Q: The target is an Mth938-like domain-containing protein from Hyphomicrobiales, possibly just one domain of it: MSHRGSILALPSGIRAITLDNITDIDAALIDLALAEPAGLDILIIGSGAQLTPISLTHKNKLKAAGVGCETMATGAAVRTYNLLTDEGRRAGALLIAVA

The starting binder is an antibody Fv, numbered sequentially along each chain: VH: QVQLVESGGGVVQPGRSLRLSCASSGFTFSKYNMHWVRQPPGKGLEWVAFIYHDGGEKYYSDSVKGRFTISRDNSKNTVYLQMNSLRAEDTALYYCAREEIYEEGEFGLDYWGQGTLVTVSS VL: EIVLTQSPSSLSASVQDRVTITCRASQVINHGLAWFQQKPGKAPKLLIYAASKLQSGVPSRFRGSGSGTDFTLTISSLQPEDFATYYCQQDLTYPLTFGGGTKVDIK

Computed backbone of the complex, before any changes:
């Protein structure tokens, strides 16, 4: 997978997003991931060049919906997402672009 | 109606251990995450530890990590703080606090106990 | 670790004054900020969560505002019972951190 901007990859499709930083994630973006028709087991968060944690508000919301959350640098996130989808997991990825 | 009562504080020498308890009533304890927050005499508040409602996740401030252990017994409606290798800078009033999670994942420490005093001195 | 800087550290005001307390975060915390009131010898009391949402049972004269890095607690008409120290707290990420406090004395 190649990306030149931040993306949200879901089982239903991949879409570009206009976020430069993990702190710009809002509730609407989390709601979009949670609206996935087939459901979501895990959302992988690529926080950019270095690991930056997702907000506790967003983590709580994902957890309440039964969605696992793993945060890592974007490069590692891409690799992890590809492994999970290859294993047939219902995985998503929210990938903040590396500048 | 919601009540949190801390106990187990006292005066101890450096390097010793204490176990704090926080007994709860007036709510379904097993549904709530719990925190410990401390306040050195005459100073501000410092977050200490967190435990998830089922006991599965725990987080600690860097100042206590490796020395303190938070735990809970949902059958006794009680949260604990095991404090090992105590230092003078651990001297504080220790509060337990309940975490309310609101609809969009926001949270607040909405009920606190009265606190139990721990004094670590030679 | 996210540092919260409160100002002023103390203030004196008259009953019915408008009081404003500020809290600045060392990095963007969006809406992850709470305000607490602590009276002498008492536990802290939650006033505001998520920067601007009023906790149940808290008088409407308390209002939180701000987002990002700059936050304000406003008391629109100070009452004698509002003599207390006020703390902001960030809850964006662990470790949770508190501001240094603002002591409000009533003249």
């Amino acid at each position: 997978m190649s990306h030149r901007g931040s993306i949200l990859a879901l089982p239903s499709g991949i879409r570009a997003i206009t976020l430069d930083n993990i702190t710009d994630i809002d509730a609407a973006l989390i709601d979009l991931a949670l609206a996935e028709p087939a459901g979501l087991d895990i959302l992988i968060i690529g926080s950019g060049a270095q690991l930056t944690p997702i907000s506790l508000t967003h983590k709580n919301k994902l957890k309440a919906a039964g969605v696992g959350c793993e945060t890592m640098a974007t490069g590692a996130a891409v690799r992890t997402y590809n492994l999970l989808t290859d294993e047939g997991r219902r995985a998503g990825a929210l990938l903040i672009a590396v500048a | 109606q919601v009540q949190l009562v801390e106990s187990g504080g006292g005066v101890v020498q450096p390097g010793r251990s204490l176990r704090l308890s926080c007994a709860s009533s007036g709510f379904t304890f097993s549904k709530y995450n719990m925190h410990w927050v401390r306040q050195p005499p005459g100073k501000g508040l410092e977050w200490v530890a967190f435990i998830y409602h089922d006991g599965g996740e725990k987080y600690y401030s860097d100042s206590v990590k490796g020395r303190f252990t938070i735990s809970r017994d949902n059958s006794k409606n009680t949260v604990y703080l095991q404090m090992n290798s105590l230092r003078a800078e651990d001297t504080a009033l220790y509060y337990c606090a309940r975490e309310e999670i609101y609809e969009e994942g926001e949270f607040g420490l909405d009920y606190w106990g009265q606190g139990t005093l721990v004094t670590v001195s030679s | 670790e996210i540092v919260l800087t409160q100002s002023p550290s103390s203030l004196s005001a008259s009953v019915q004054d408008r009081v404003t307390i500020t809290c600045r975060a060392s990095q963007v915390i969006n809406h992850g900020l709470a305000w607490f009131q602590q009276k002498p010898g008492k536990a802290p009391k939650l006033l505001i969560y998520a920067a601007s949402k009023l906790q149940s049972g808290v008088p409407s004269r308390f209002r939180g505002s701000g987002s990002g890095t700059d936050f304000t607690l406003t008391i629109s008409s100070l009452q004698p019972e509002d003599f207390a120290t006020y703390y902001c707290q960030q809850d964006l990420t662990y470790p949770l951190t508190f501001g240094g406090g603002t002591k409000v004395d009533i003249k």

Where do they meet?

A: Mainly at target loop residues P53 to S55 and the helix running from L56 to K63, with T23, I25, A27 and D31 nearby. Heavy-chain CDR-H2 faces target K59 and K63, while CDR-H3 reaches L56, N60 and K61. Light-chain CDR-L1 meets target T23, and CDR-L3 lies along S55 and L56. Every structure and outcome here is computed, not measured in an assay.

Q: With the starting design as the template, meaning the best so far, what does heavy-chain G105→R with light-chain T93→N do?

A: It scores far below the template. G105, in CDR-H3, hydrogen-bonds through its backbone to target N60, and T93 only grazes target P53 and L56. The variant cannot be placed reliably. Arginine may crowd the helix and repel target K61, but the changes are not separated.

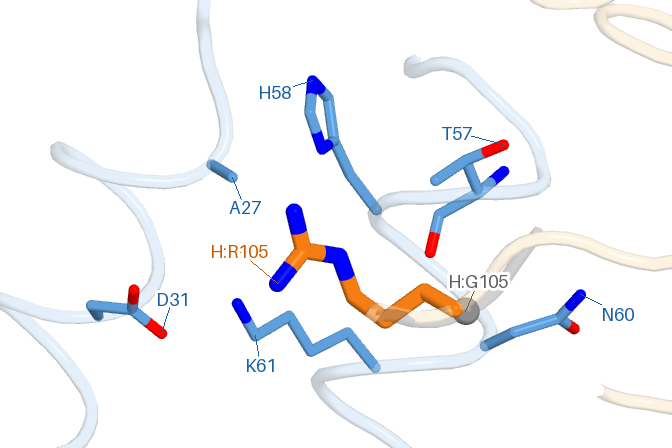
Heavy-chain G105→R overlaid on the template's pose near target N60 and K61, with the old side chain gray, the new one orange and target residues blue. In every panel, a dashed line is a polar contact in that particular model; the text follows the consensus of the predictions, so the two can differ.

Q: What about heavy-chain Y52→K/G105→E/F107→I?

A: The modelled interface deteriorates sharply, leaving no dependable pose. In the template, Y52 rests against target K63 and F107 against target L56. Both rings are removed, and a positive charge arrives beside a target lysine, so several causes are plausible.

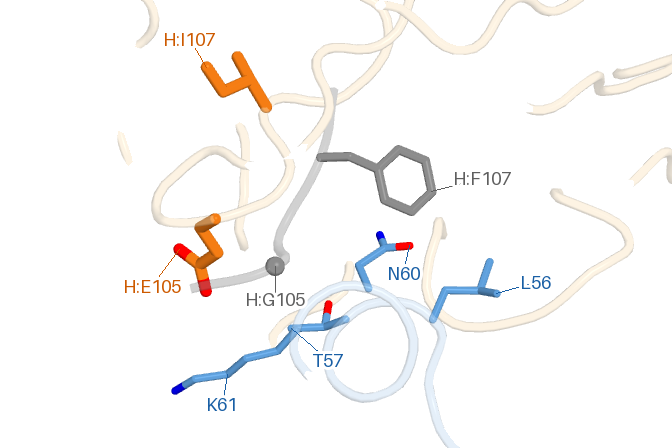
Heavy-chain G105→E/F107→I overlaid on the template's pose by target L56, N60 and K61.

Q: And heavy-chain Y52→V/G105→Y?

A: The calculation strongly disfavors it and settles on no binding mode. Valine may be too short to reach target K63, while tyrosine adds considerable bulk where the glycine backbone approaches target N60.

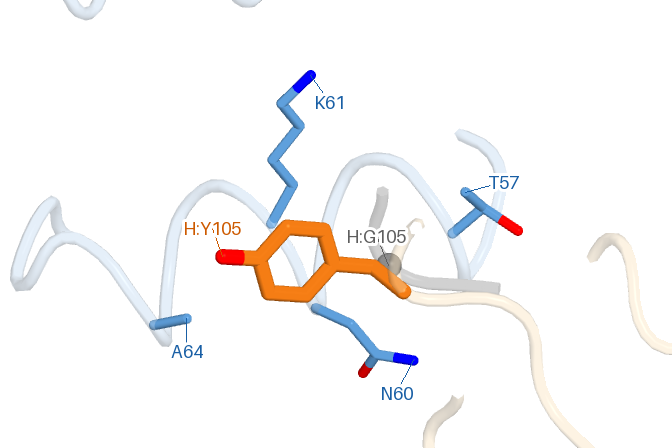
Heavy-chain G105→Y with target T57, N60, K61 and A64.

Q: How does heavy-chain Y59→L/E104→Q/G105→A fare?

A: It is predicted to diminish binding greatly, and its placement is uncertain. Leucine cannot make Y59's hydrogen bond to target K59, and glutamine lacks the charge for E104's salt bridge to target K61. With those losses alongside, the cost of alanine itself is unknown.

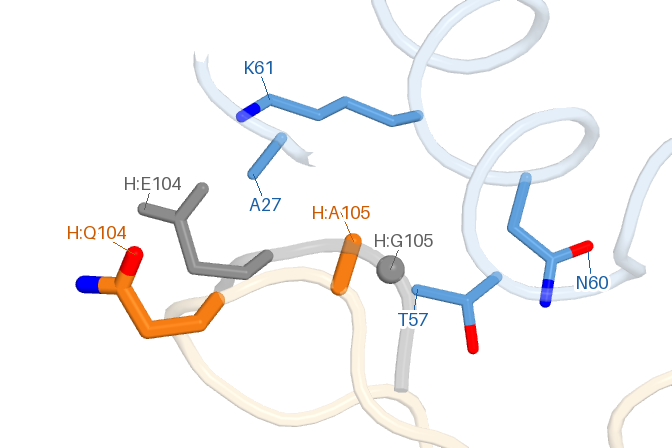
Heavy-chain E104→Q/G105→A overlaid on the template's pose near target T57, N60 and K61.

Q: What comes of heavy-chain E57→A/F107→Y with light-chain L96→I?

A: The predicted effect is strongly negative, with no trustworthy pose. E57 forms salt bridges with target K59 and K63, which alanine cannot do. That seems the likeliest cause, though F107 and, marginally, L96 both touch target L56, and their replacements could contribute.

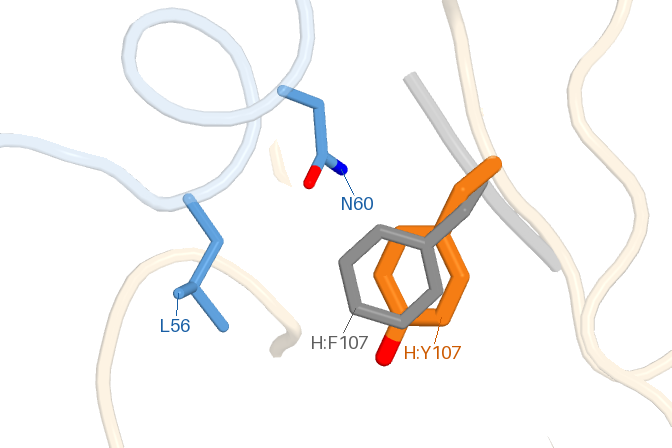
Heavy-chain F107→Y overlaid on the template's pose beside target L56 and N60.

Q: What happens with heavy-chain E103→D and light-chain L92→N/T93→L?

A: This scores above the template and replaces it. Light-chain L93 now sits against target P53, which threonine only brushed, and a nonpolar side chain suits a proline ring. N92 gives up leucine's contact with target S55 but keeps the backbone-to-backbone hydrogen bond to target L56. Heavy-chain 103 has no consistent contact either way. L93 is the plausible source of the gain, though it is not isolated.

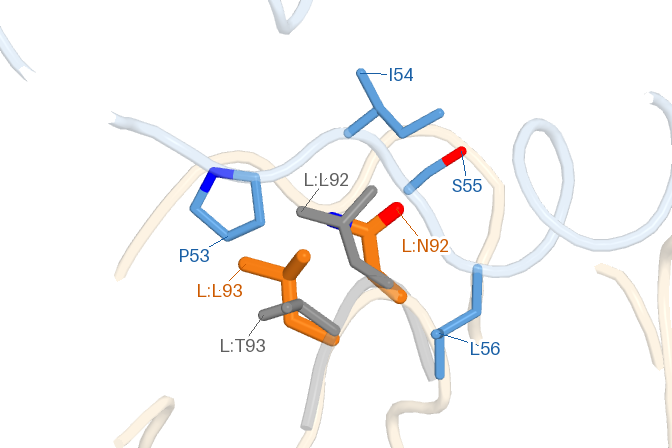
Light-chain L92→N/T93→L with target P53, I54, S55 and L56.

Q: On that template, what does heavy-chain I101→T/E104→D do?

A: The modelled interface deteriorates badly, and the pose becomes unreliable. I101 lies against target N60, and threonine offers less nonpolar surface. E104 pairs with target K61, and aspartate keeps the charge with less reach. Either could matter.

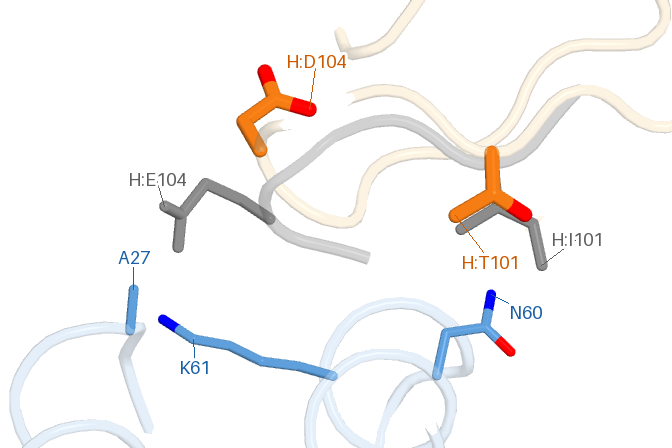
Heavy-chain I101→T/E104→D overlaid on the template's pose near target A27, N60 and K61.

Q: And heavy-chain E104→S with light-chain N92→L/Y94→F?

A: It is heavily disfavored by the calculation. Serine loses the salt bridge to target K61, merely skimming it and T57, and the pose shifts. Light-chain L92 regains contact with target S55, and F94 meets target L56 as tyrosine did. The lost charge is a reasonable suspect, as is reversing part of the earlier gain.

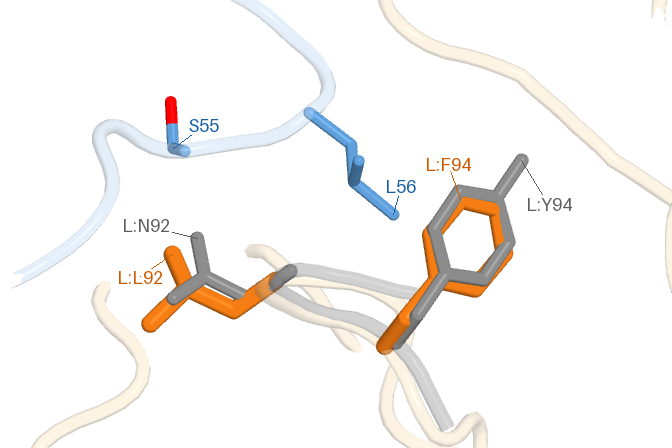
Light-chain N92→L/Y94→F beside target S55 and L56.

Q: What about heavy-chain Y52→E/E57→K with light-chain N30→F?

A: The variant scores far below the template and has no well-defined pose. K57 puts a positive charge where glutamate paired with target K59 and K63, and the neighboring Y52 ring is gone. Phenylalanine also lacks the polar group needed to replace N30's hydrogen bond to the backbone of target T23.

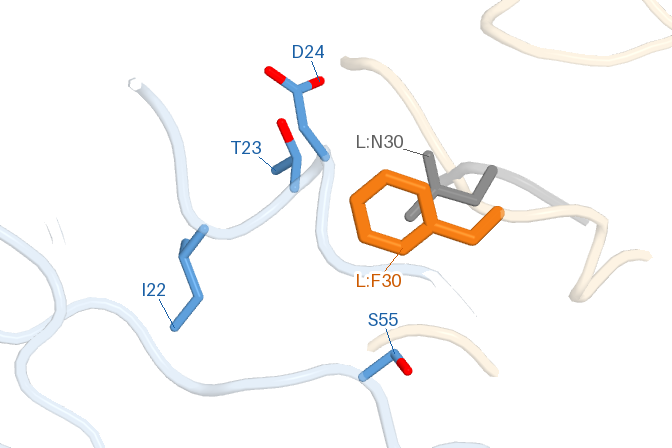
Light-chain N30→F overlaid on the template's pose near target I22, T23 and D24.

Q: How does heavy-chain E104→D with light-chain D91→T turn out?

A: It is predicted to boost binding and becomes the template. The contacts do not readily explain this: D104 only grazes target T57 and K61, and light-chain 91 touches target L56 lightly before and after. Shortening 104 may ease repulsion from nearby target D31, or a neutral 91 may better suit the leucine. Since E104→D is tolerated here, I101→T looks the likelier problem in their earlier pairing.

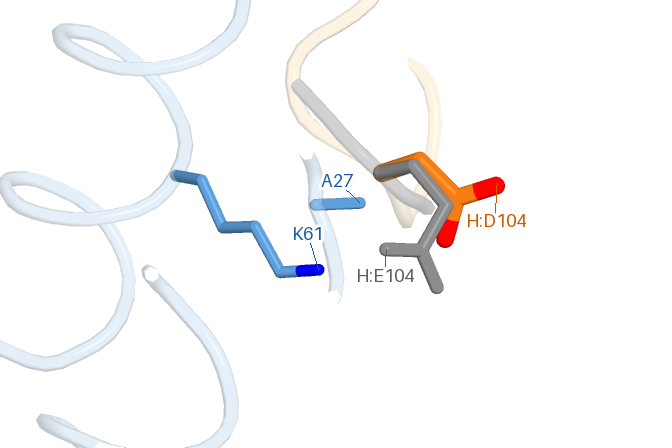
Heavy-chain E104→D with target A27 and K61.

Q: From there, what does heavy-chain D104→S/G105→Q do?

A: The predicted effect is large and negative. S104 retains only a faint touch on target T57. Q105 lies against target N60 and K61, but glycine's backbone hydrogen bond to N60 is gone. The added side-chain contact apparently does not make up for that bond and the lost charge.

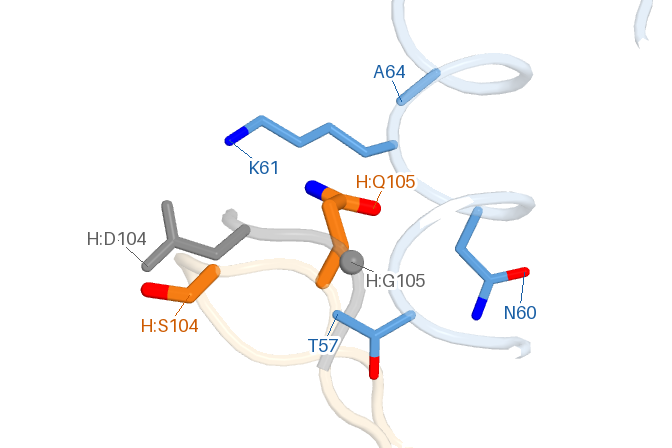
Heavy-chain D104→S/G105→Q with target T57, N60, K61 and A64.

Q: And heavy-chain E57→Y/E106→H?

A: The modelled interface deteriorates greatly. H106 contacts and hydrogen-bonds to target T57, which glutamate hardly reached. However, Y57 trades the salt bridges to target K59 and K63 for a glancing touch on K63, and heavy-chain Y59 loses its hydrogen bond to K59. The CDR-H2 losses probably dominate.

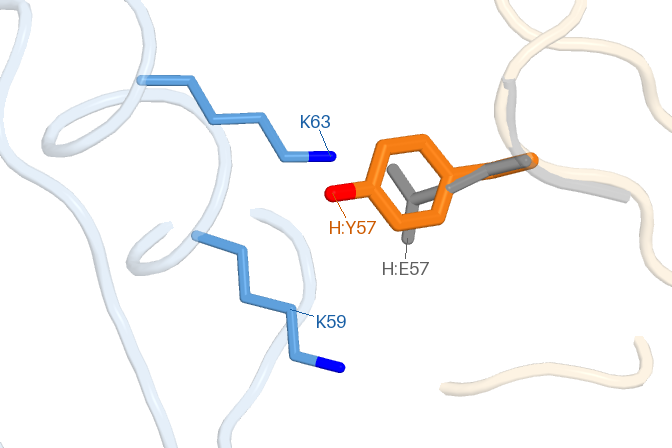
Heavy-chain E57→Y facing target K59 and K63.

Q: What about heavy-chain G105→L with light-chain N30→H/Y94→I?

A: The calculation strongly disfavors it and cannot position it with confidence. The changes hit the residues that bond to target N60 and T23, and remove the ring lying against target L56. Every replacement of G105 so far accompanies a large drop, suggesting a need for glycine's small size or flexibility, although none comes alone.

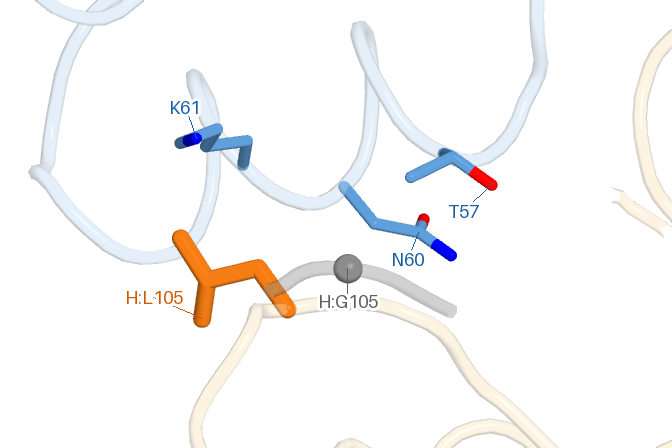
Heavy-chain G105→L near target T57, N60 and K61.

Q: How does heavy-chain E57→Y with light-chain N30→H/N92→L fare?

A: It is predicted to diminish binding severely, and no reliable complex emerges. Tyrosine again removes the charge facing target K59 and K63, while histidine may not reproduce N30's bond to target T23. Leucine at light-chain 92 kept the backbone bond to target L56 in earlier designs, so it is the weaker suspect.

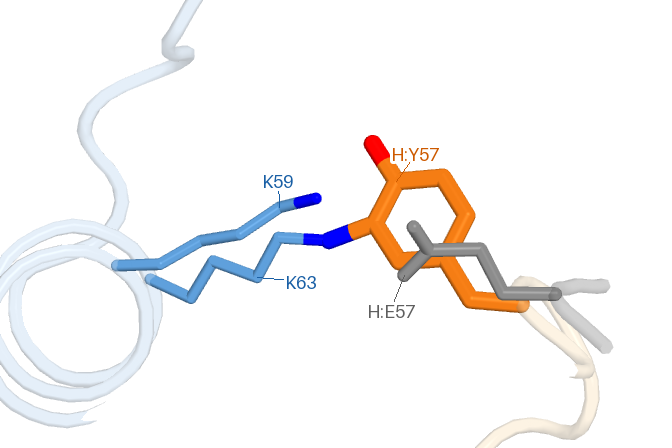
Heavy-chain E57→Y with target K59 and K63.

Q: What comes of heavy-chain E106→D with light-chain N92→Y?

A: The modelled interface improves, and this becomes the template. D106 hydrogen-bonds to target T57, suggesting the shorter acid fits that hydroxyl better. Y92 lays its ring against target S55 while preserving the backbone bond to L56, and light-chain V28 gains contact with target T23. Either change, or both, could supply the gain.

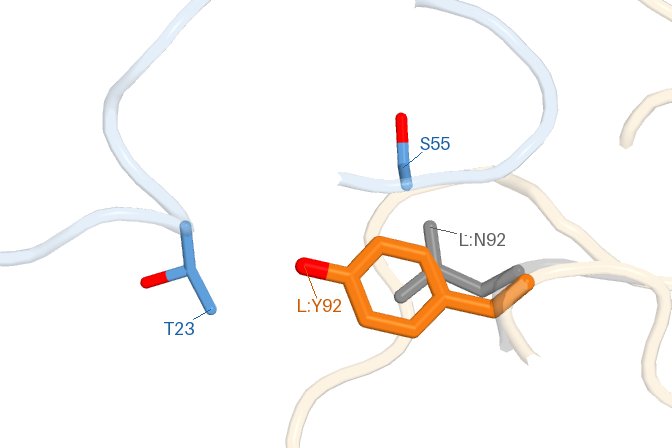
Light-chain N92→Y beside target T23 and S55.

Q: And heavy-chain Y59→S with light-chain N30→D?

A: It scores below the template. Serine seems too short to keep tyrosine's hydrogen bond to target K59 and makes no lasting contact. D30 loses the bond to the backbone of target T23, perhaps because aspartate cannot donate a hydrogen bond as asparagine can. Light-chain V28 also loses its contact with T23.

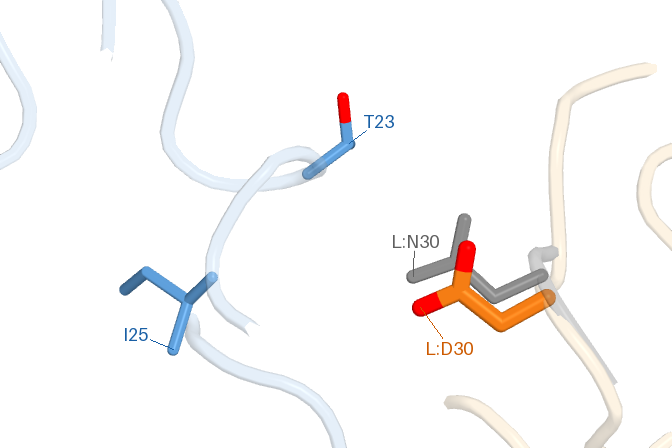
Light-chain N30→D near target T23 and I25.

Q: What does heavy-chain D106→Q with light-chain N30→S/Y92→E do?

A: The predicted effect is strongly negative. Q106 touches target T57 without the hydrogen bond, and S30 no longer holds target T23. E92 keeps tyrosine's contacts with target S55 and L56, but light-chain V28 leaves T23 and heavy-chain I101 leaves target N60. The loosening appears to spread beyond the changed positions.

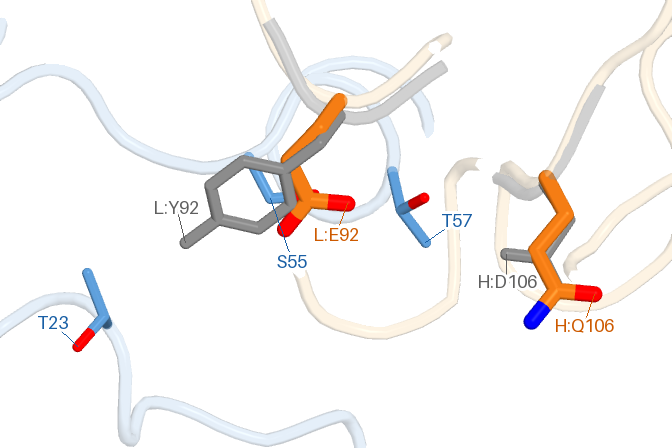
Heavy-chain D106→Q and light-chain Y92→E with target T23, S55 and T57.

Q: What about heavy-chain D106→P/F107→I with light-chain T91→S?

A: The calculation disfavors it. Proline has no polar side chain to bond with target T57 and only brushes it. I107 loses phenylalanine's contact with target L56, just grazing N60. Light-chain 91 stays marginal to L56, so the heavy-chain changes are the likelier cause.

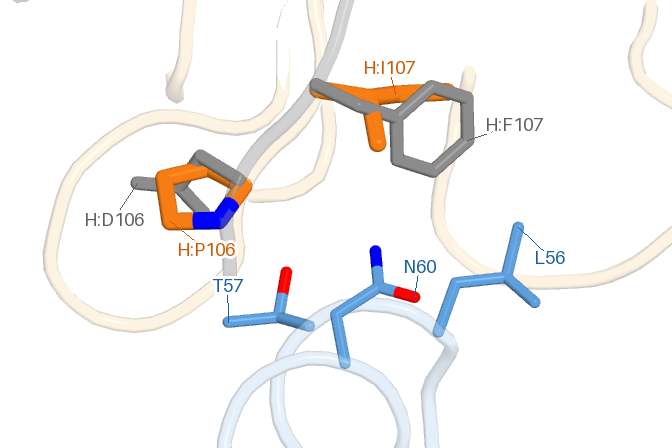
Heavy-chain D106→P/F107→I with target L56, T57 and N60.

Q: Which design comes out on top?

A: The one carrying heavy-chain E103→D/E104→D/E106→D and light-chain D91→T/L92→Y/T93→L: VH: QVQLVESGGGVVQPGRSLRLSCASSGFTFSKYNMHWVRQPPGKGLEWVAFIYHDGGEKYYSDSVKGRFTISRDNSKNTVYLQMNSLRAEDTALYYCAREEIYDDGDFGLDYWGQGTLVTVSS VL: EIVLTQSPSSLSASVQDRVTITCRASQVINHGLAWFQQKPGKAPKLLIYAASKLQSGVPSRFRGSGSGTDFTLTISSLQPEDFATYYCQQTYLYPLTFGGGTKVDIK

It scores far above the start, with a confidently predicted interface. In this model heavy-chain D104 does form a salt bridge with target K61, while still near target D31, so that contact varies between predictions.

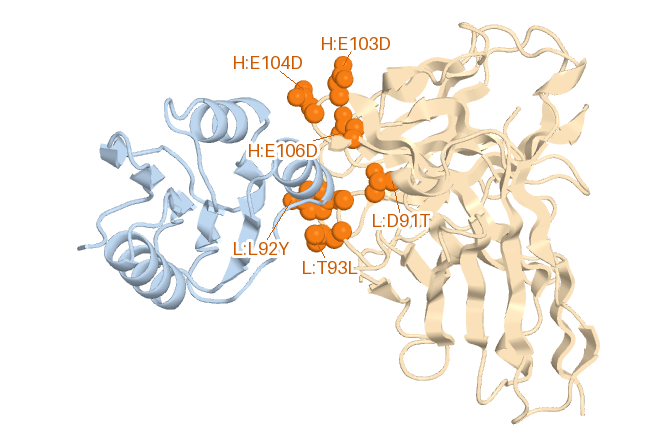
The final complex, target pale blue and binder pale orange, with side chains that differ from the start as orange spheres.

Q: What does this target want from a binder?

A: The predictions favor acids facing its helix lysines: heavy-chain E57 for target K59 and K63, supported by Y52 and Y59, and heavy-chain D104 for target K61. Along CDR-H3 they favor nonpolar I101 and tiny G105 at target N60, and a short hydrogen-bonding D106 at target T57.

Target L56 is best served by aromatic heavy-chain F107 and light-chain Y94, plus the backbone bond from light-chain 92, where tyrosine also covers target S55. Light-chain L93 supplies nonpolar contact to target P53, while light-chain N30 bonds to the backbone of target T23, with V28 alongside.

The predictions argue against removing the negative charge at heavy-chain 57 or 104, adding a side chain at 105, stripping the aromatic rings, or replacing light-chain N30. Because the changes all come in groups, these preferences remain inferences about individual positions.